# Substitutions in an antibody Fv against a tetratricopeptide repeat protein

Target, a tetratricopeptide repeat protein from Alphaproteobacteria: MSKIAGCHKVILAIILATTLGWTAEARADQTDPRLDQLFFQLQDVDEPRQARAIEQLIWGVWLESKSPTLELLMGRVGNAMGQQKFGEALELLHSVVAIAPNYAEGWNKRATVYFLLGQYEDSVADVERTLDLEPRHFGALSGLGLIYMRLRKEAAALDAFERALIVNPHLGQAKAAVKRLRPAVKGKNI

Starting Fv, numbered sequentially along each chain: VH: QVQLVQSGAEVKKPGASVKVSCKASGYIFTKYILHWVRQAPGQGLEWMGNIGREGYLKNYAEKFKNRVTMTRDTSISTAYMELSRLRSDDTAVYYCARLDHSKGENYWGQGTLVTVSS VL: DIVMTQSPLSLPVTPGEPASISCRSSQNLSNPLLEPGLEWYLQKPGQSPQLLIYKASRRASGVPDRFSGSGSGTDFTLKISRVEAEDVGVYYCFQVHQSPNTFGQGTKVEIK

Structure prediction before any mutation:
Amino acid sequence: MSKIAGCHKVILAIILATTLGWTAEARADQTDPRLDQLFFQLQDVDEPRQARAIEQLIWGVWLESKSPTLELLMGRVGNAMGQQKFGEALELLHSVVAIAPNYAEGWNKRATVYFLLGQYEDSVADVERTLDLEPRHFGALSGLGLIYMRLRKEAAALDAFERALIVNPHLGQAKAAVKRLRPAVKGKNI
Amino acid sequence: QVQLVQSGAEVKKPGASVKVSCKASGYIFTKYILHWVRQAPGQGLEWMGNIGREGYLKNYAEKFKNRVTMTRDTSISTAYMELSRLRSDDTAVYYCARLDHSKGENYWGQGTLVTVSS
Amino acid sequence: DIVMTQSPLSLPVTPGEPASISCRSSQNLSNPLLEPGLEWYLQKPGQSPQLLIYKASRRASGVPDRFSGSGSGTDFTLKISRVEAEDVGVYYCFQVHQSPNTFGQGTKVEIK
């Protein structure tokens, strides 16, 4: 009797959370159909100001969630990271990914905190989770490039930055990284 | 001068596939996305999908999603649209187009008539 | 999918007179940082489509100033201040706000 009641409460809470997010935020996170057009607009433009505006819209959609609870937690993550309290940010992000395992930006933020803490293996794992949920996540791809540079894996870093540029051709830092890395990687193999 | 030159007209039987080519010239091919649009006889324009600069990003209209494949070969500046399991209502003129929604610069291919009949 | 509804579907005109074509979208095309993704095309008999208006109100290069676009949200209008014989054909609105991109049904403009 008690085991059934406990499972019932957990199922009810999950159902309520998903229905509230579904009805309140029909368009949010990496599953939002707005992203398909935004990514093609990003491919379409040449002008840097328009590219920055489209990037800003994409980041905005990625950060949106279907849950007021998730929005509160992500706000606290932002505050902790801004104060360089990365241990606190990490604990909040453990909660974020537990509550919303299909929220790509949660995993991406935790990968970022792991990177800042020097926990590169954990950071790569969270980047991989981000890219499984959103293969177009140019922030995660750029981050992966940075991780591989810290690990002195220049060929892997070059690949990550080139993949980022396929999705978003306007990433100045990724372009600069490719320019530096390509001669070192390709020249060695010639 | 930008040009999009498409392959010639085709006659197909129901159940077959067709692959329409679109050769681009006069611009840097990998700097622009491409769209595919069709028009059945006496009917309006129908958007089929688009393909990104490097061929990685693709969006297909739901109606075609399971039957269309869009590709591009950057070595010969050519894009392709393949439509499989053809039906008689796939009879249409198929256009490739470089649509620049940011600057309002558009270039259309001449169209390729695909006729599907028994 | 966003449905684009044009009115009228047939528009007989006398040369020298104004013409107006309405396009209504099933969803709001507003964007906080971008101009509306709404375009107008003309397909003359036997030709590929050509762009007239982009971003709801901007004329494409080489398009005469007798063509103008206006509107926002869900309601958009193409106006021809004085129709000329070369303006006959089918006019389409086209949204590039959301994938899949969608055309209106077309408005056939012909000389009476």

All structures and binding changes here were computed by a model, and none was measured.

## Step 1: VH position 57

Swapped into the starting baseline, L to G at VH position 57 greatly impaired predicted binding and was dropped. The CDR-H2 leucine had packed against target F40, Q43 and R136. With glycine, the model could not place the Fv reliably, suggesting that this hydrophobic side chain helped anchor the complex.

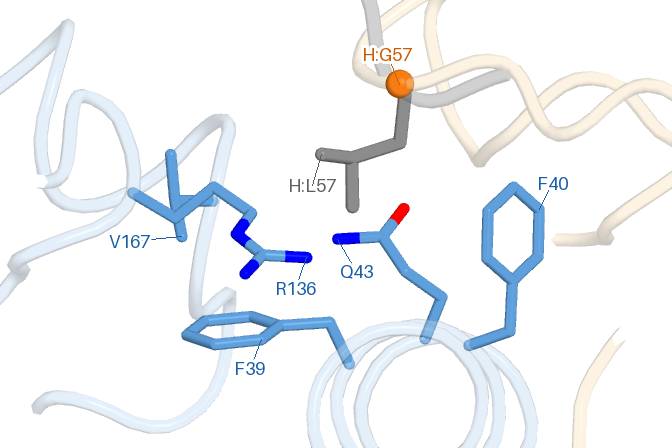
VH L to G at position 57, overlaid on the earlier pose near target F40, Q43 and R136 (old side chain gray, new orange, target blue). These views use one predicted model apiece and draw its polar contacts as dashes; the description keeps to bonds found in a majority of the models.

## Step 2: VL position 98

The predicted outcome of Q to R at VL position 98 was an improvement, and the variant became the baseline. In CDR-L3, glutamine had only grazed target Q37, whereas arginine packed against target R34. The added packing apparently outweighed both the closeness of two positive charges and a lost hydrogen bond between VH S102 and target Q50.

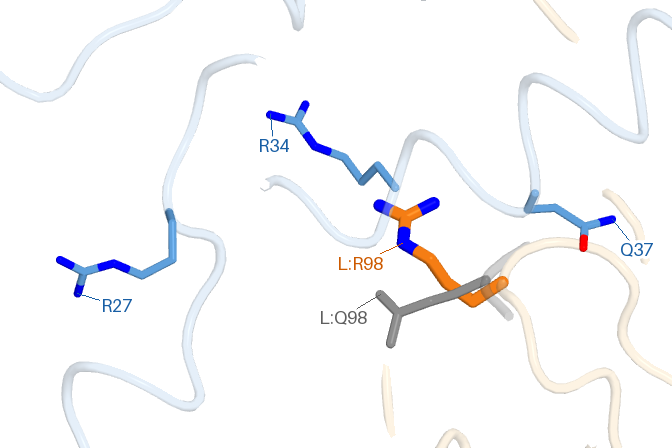
VL Q to R at position 98, with target R27, R34 and Q37.

## Step 3: VL position 99

For the variant with S to A at VL position 99, modelled binding strength persisted, so the baseline stayed. The CDR-L3 serine had scarcely reached target D36 and Q37. Alanine packed against both, and its backbone hydrogen-bonded to Q37, but these contacts brought no evident benefit.

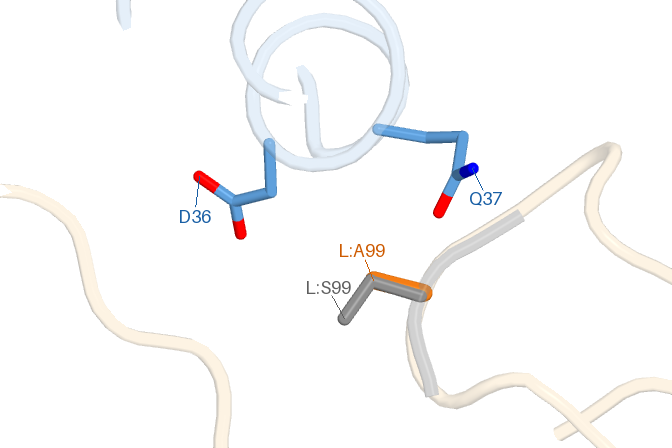
VL S to A at position 99, with target D36 and Q37.

## Step 4: VL position 99

With S to V at VL position 99, binding was expected to stay level with the baseline, which was retained. Valine also packed against target D36 and Q37, without the backbone hydrogen bond seen for alanine. The site seemed to accept small side chains, polar or not.

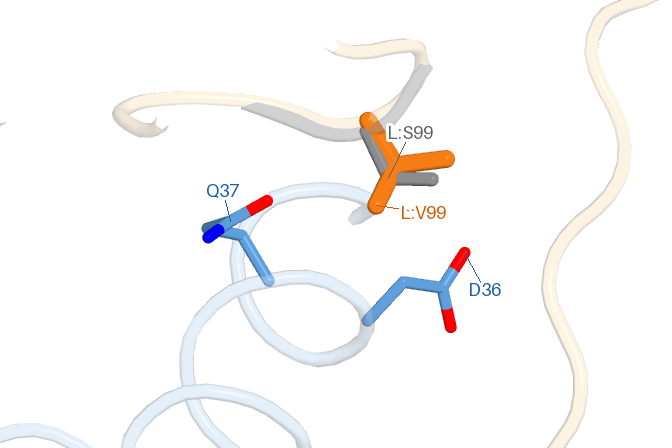
VL S to V at position 99, with target D36 and Q37.

## Step 5: VH position 53

After R to I at VH position 53, the Fv was predicted to bind far more loosely, and the substitution was discarded. The CDR-H2 arginine had formed a salt bridge with target D46, hydrogen-bonded to the backbones of target Q43 and V45, and packed against target Q43 and P169. Its own backbone had also bonded to Q43.

The Fv now adopted a different pose, with isoleucine against target R34, Q37 and L38. A short, nonpolar side chain could not reproduce the polar network, which had probably fixed the orientation.

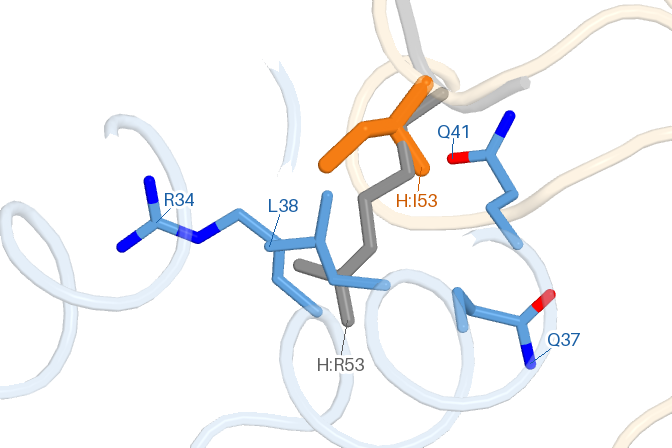
VH R to I at position 53, with the old binder overlaid on the new pose near target R34, Q37 and L38.

## Step 6: VH position 102

Carrying S to K at VH position 102, the Fv bound less readily in the model, and the baseline stood. The CDR-H3 serine had packed against target V45 and made a backbone hydrogen bond to target D44. Lysine instead packed against target D46 and formed a salt bridge with it.

Meanwhile, VH K103 lost its own bridge to D46, and VH H101 lost its packing and backbone hydrogen bond to D44. The longer side chain apparently took over a neighbour's partner while unsettling the loop.

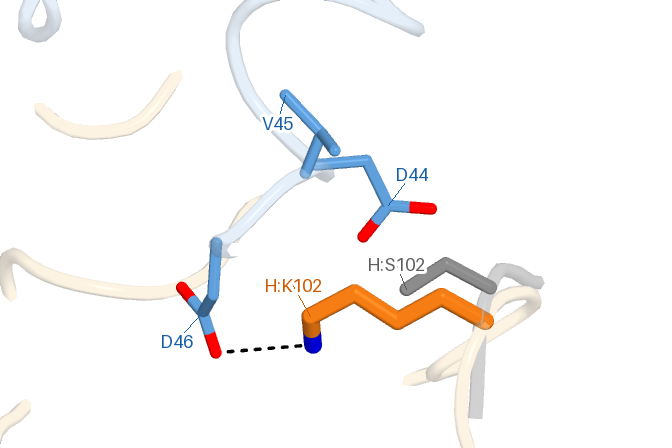
VH S to K at position 102, with the old binder overlaid on the new pose near target D44, V45 and D46.

## Step 7: VL position 34

Introduced into the baseline, L to I at VL position 34 left predicted binding essentially unaltered and was not kept. The CDR-L1 leucine had packed against target I54 and L57. Isoleucine retained only L57, which VL N31 now also touched, perhaps offsetting the lost contact on this hydrophobic helix face.

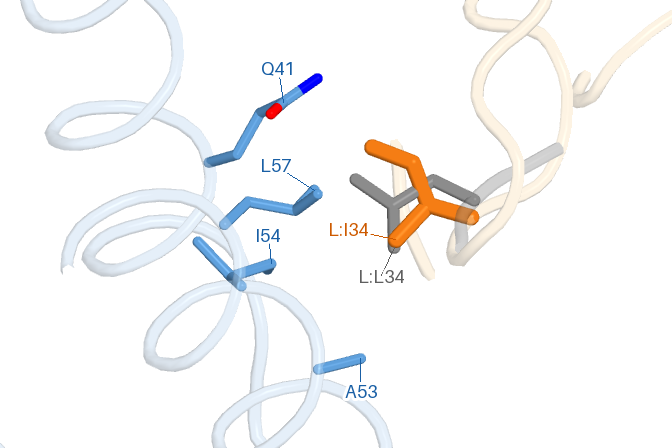
VL L to I at position 34, with target A53, I54 and L57.

## Step 8: VH position 56

The computed outcome of Y to G at VH position 56 was a loss of binding strength, so tyrosine stayed. Its ring, in CDR-H2, had rested on target I166 and V167. Glycine hardly reached I166, and VH E54 lost its packing there too. The ring had likely supplied useful cover for this nonpolar patch.

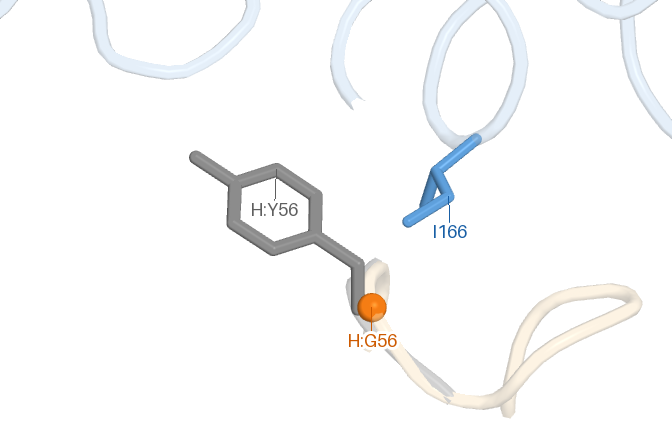
VH Y to G at position 56, with the old binder overlaid on the new pose near target I166.

## Step 9: VL position 98

For the variant with R to L at VL position 98, predicted binding held steady, and arginine was retained. Leucine packed against target R34 as arginine had, without the like-charge pairing. This suggested that the gain in step 2 came from packing and did not need a positive charge.

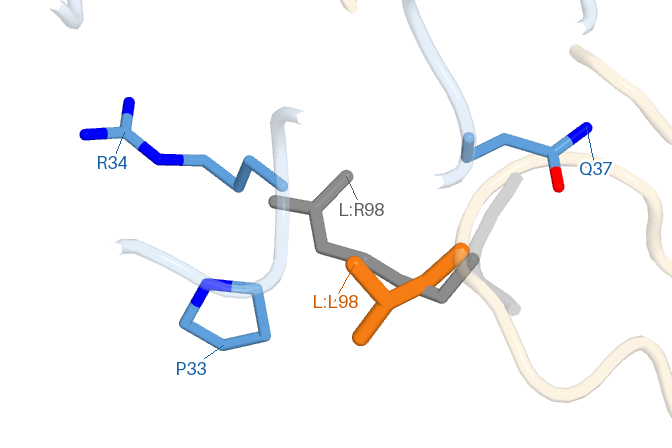
VL R to L at position 98, with target P33, R34 and Q37.

## Step 10: VH position 51

With I to G at VH position 51, binding was expected to fall far below the baseline, and the substitution was set aside. No dependable pose emerged. The isoleucine had only brushed target F40, so direct contacts did not explain the result. It may have supported CDR-H2 from within, a role that flexible glycine could not fill.

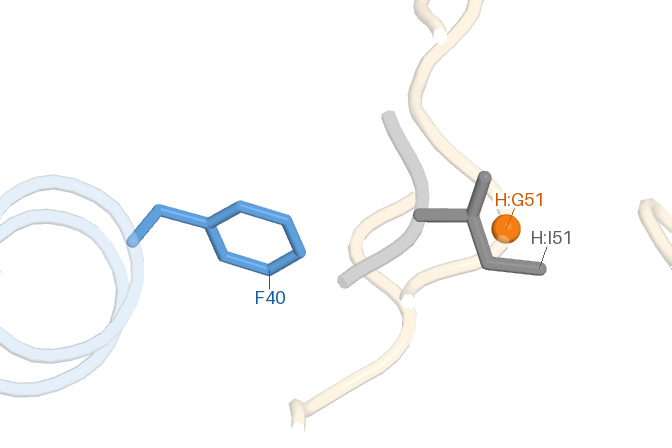
VH I to G at position 51, overlaid on the earlier pose near target F40.

## Step 11: VH position 100

After D to K at VH position 100, the Fv was predicted to bind more tightly, and this became the baseline, with VL R98 retained. The CDR-H3 aspartate had sat close to the likewise negative target D44. Lysine packed against D44, hydrogen-bonded to its backbone and formed a salt bridge with target D46. VH S102 also gained a hydrogen bond to D44.

The charge reversal probably turned repulsion into attraction. Unlike the lysine in step 6, this one reached D46 while VH K103 kept its bridge.

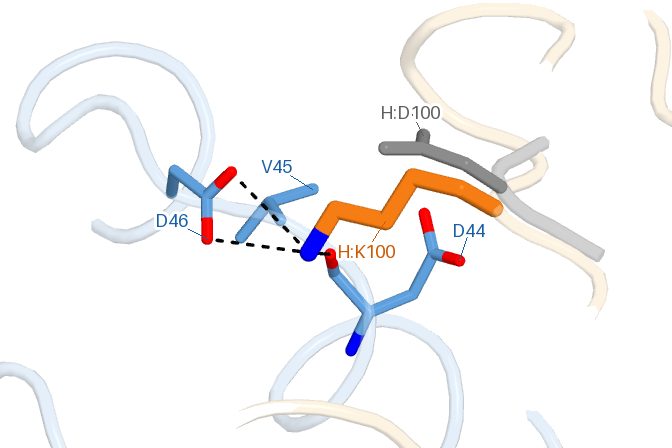
VH D to K at position 100, with target D44, V45 and D46.

## Step 12: VH position 50

Bearing N to Y at VH position 50, the Fv engaged the target less readily in the model, so asparagine stayed. Both residues packed against target F40 from CDR-H2, and tyrosine added hydrogen bonds to target Q37 and the backbone of target D36. VH N59 also gained a bond to D36, as did the VL S99 backbone to Q37. These contacts did not account for the loss, though the bulky ring may have strained the fit.

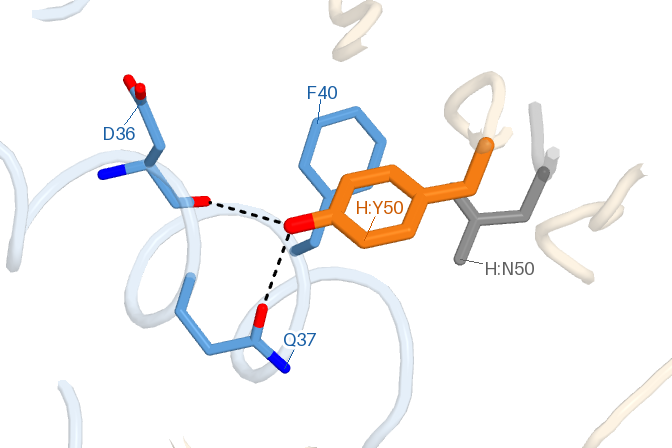
VH N to Y at position 50, with target D36, Q37 and F40.

## Step 13: VL position 98

Swapped into the baseline that now held VH K100, R to L at VL position 98 again made no real difference to predicted binding and was not adopted. Both side chains packed against target R34, consistent with the reading from step 9.

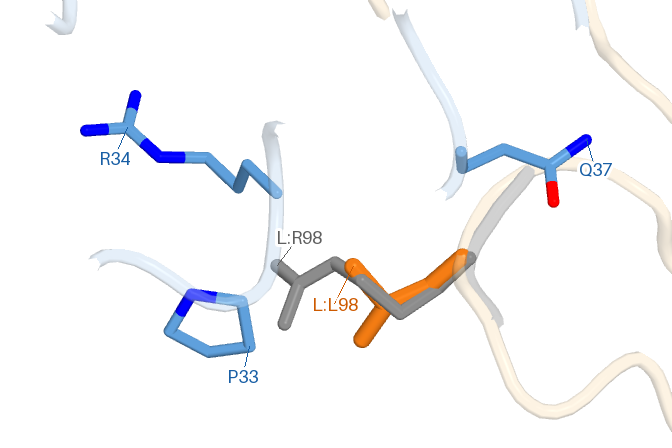
VL R to L at position 98 in the updated baseline, with target P33, R34 and Q37.

## Step 14: VH position 50

The modelled outcome of N to S at VH position 50 was no appreciable change, and the baseline remained. Serine kept the packing against target F40, while VH N59 gained packing against target D36. Taken with step 12, this pointed to a preference for compact side chains here.

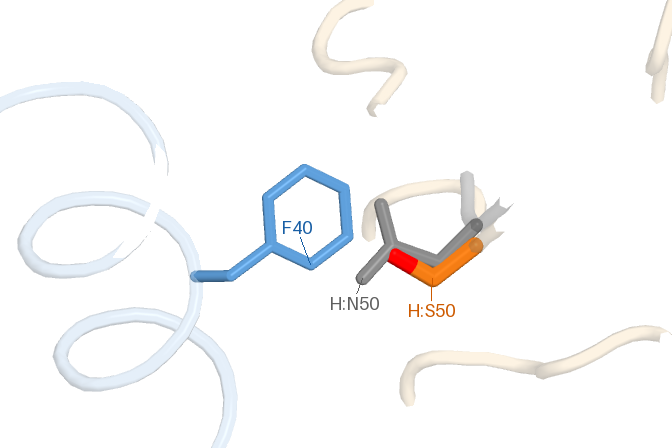
VH N to S at position 50, with target F40.

## Step 15: VL position 33

For the variant with L to V at VL position 33, computed binding strength was maintained, and leucine was kept. From CDR-L1, leucine had packed against target A53, Q56 and L57, whereas the shorter valine reached only L57. The other two contacts therefore seemed dispensable.

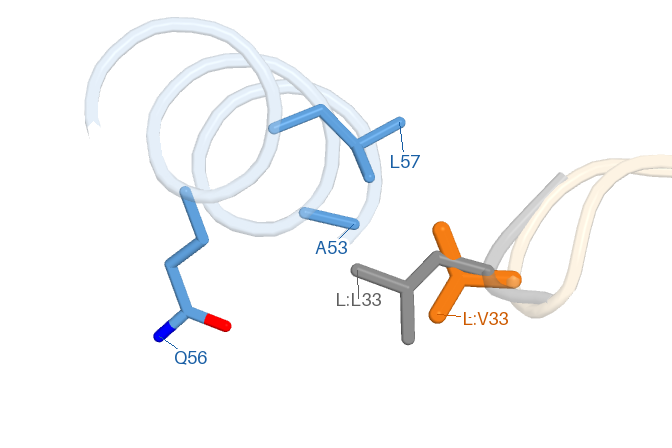
VL L to V at position 33, with target A53, Q56 and L57.

## The best design and what the target favored

The best design carried Q to R at VL position 98 and D to K at VH position 100. It had a confidently modelled interface and was predicted to bind far better than the starting Fv.

Final Fv: VH: QVQLVQSGAEVKKPGASVKVSCKASGYIFTKYILHWVRQAPGQGLEWMGNIGREGYLKNYAEKFKNRVTMTRDTSISTAYMELSRLRSDDTAVYYCARLKHSKGENYWGQGTLVTVSS VL: DIVMTQSPLSLPVTPGEPASISCRSSQNLSNPLLEPGLEWYLQKPGQSPQLLIYKASRRASGVPDRFSGSGSGTDFTLKISRVEAEDVGVYYCFQVHRSPNTFGQGTKVEIK

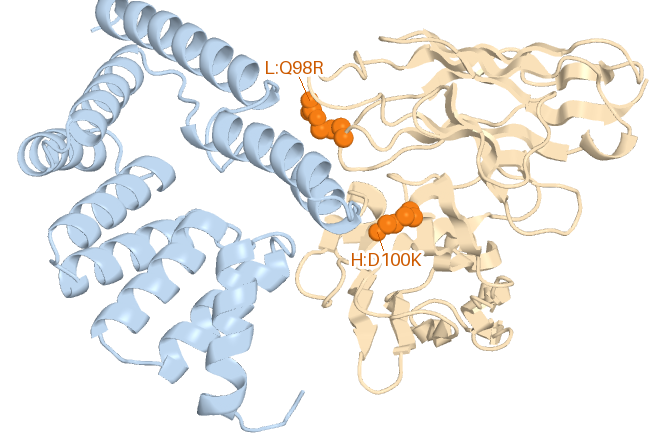
The whole final complex, with the target pale blue, the binder pale orange and the substituted side chains as orange spheres.

The predictions favored an interface carried mainly by CDR-H2 and CDR-H3. The acidic target pair D44 and D46 was best met by positive side chains at VH R53, K100 and K103, with a small residue at VH 102 preserving the loop's hydrogen bonds. Target F40 suited hydrophobic packing from VH L57 and a compact asparagine or serine at VH 50, while target I166 and V167 suited the ring of VH Y56.

The VL sites were more forgiving. Arginine or leucine at VL 98 packed against target R34, the aliphatic residues tried at VL 33 and 34 all reached target L57, and serine, alanine or valine served at VL 99.

The predictions argued against glycine at VH 51, 56 or 57, isoleucine at VH 53, an acid at VH 100, lysine at VH 102 and tyrosine at VH 50. Extra contacts alone did not guarantee stronger predicted binding.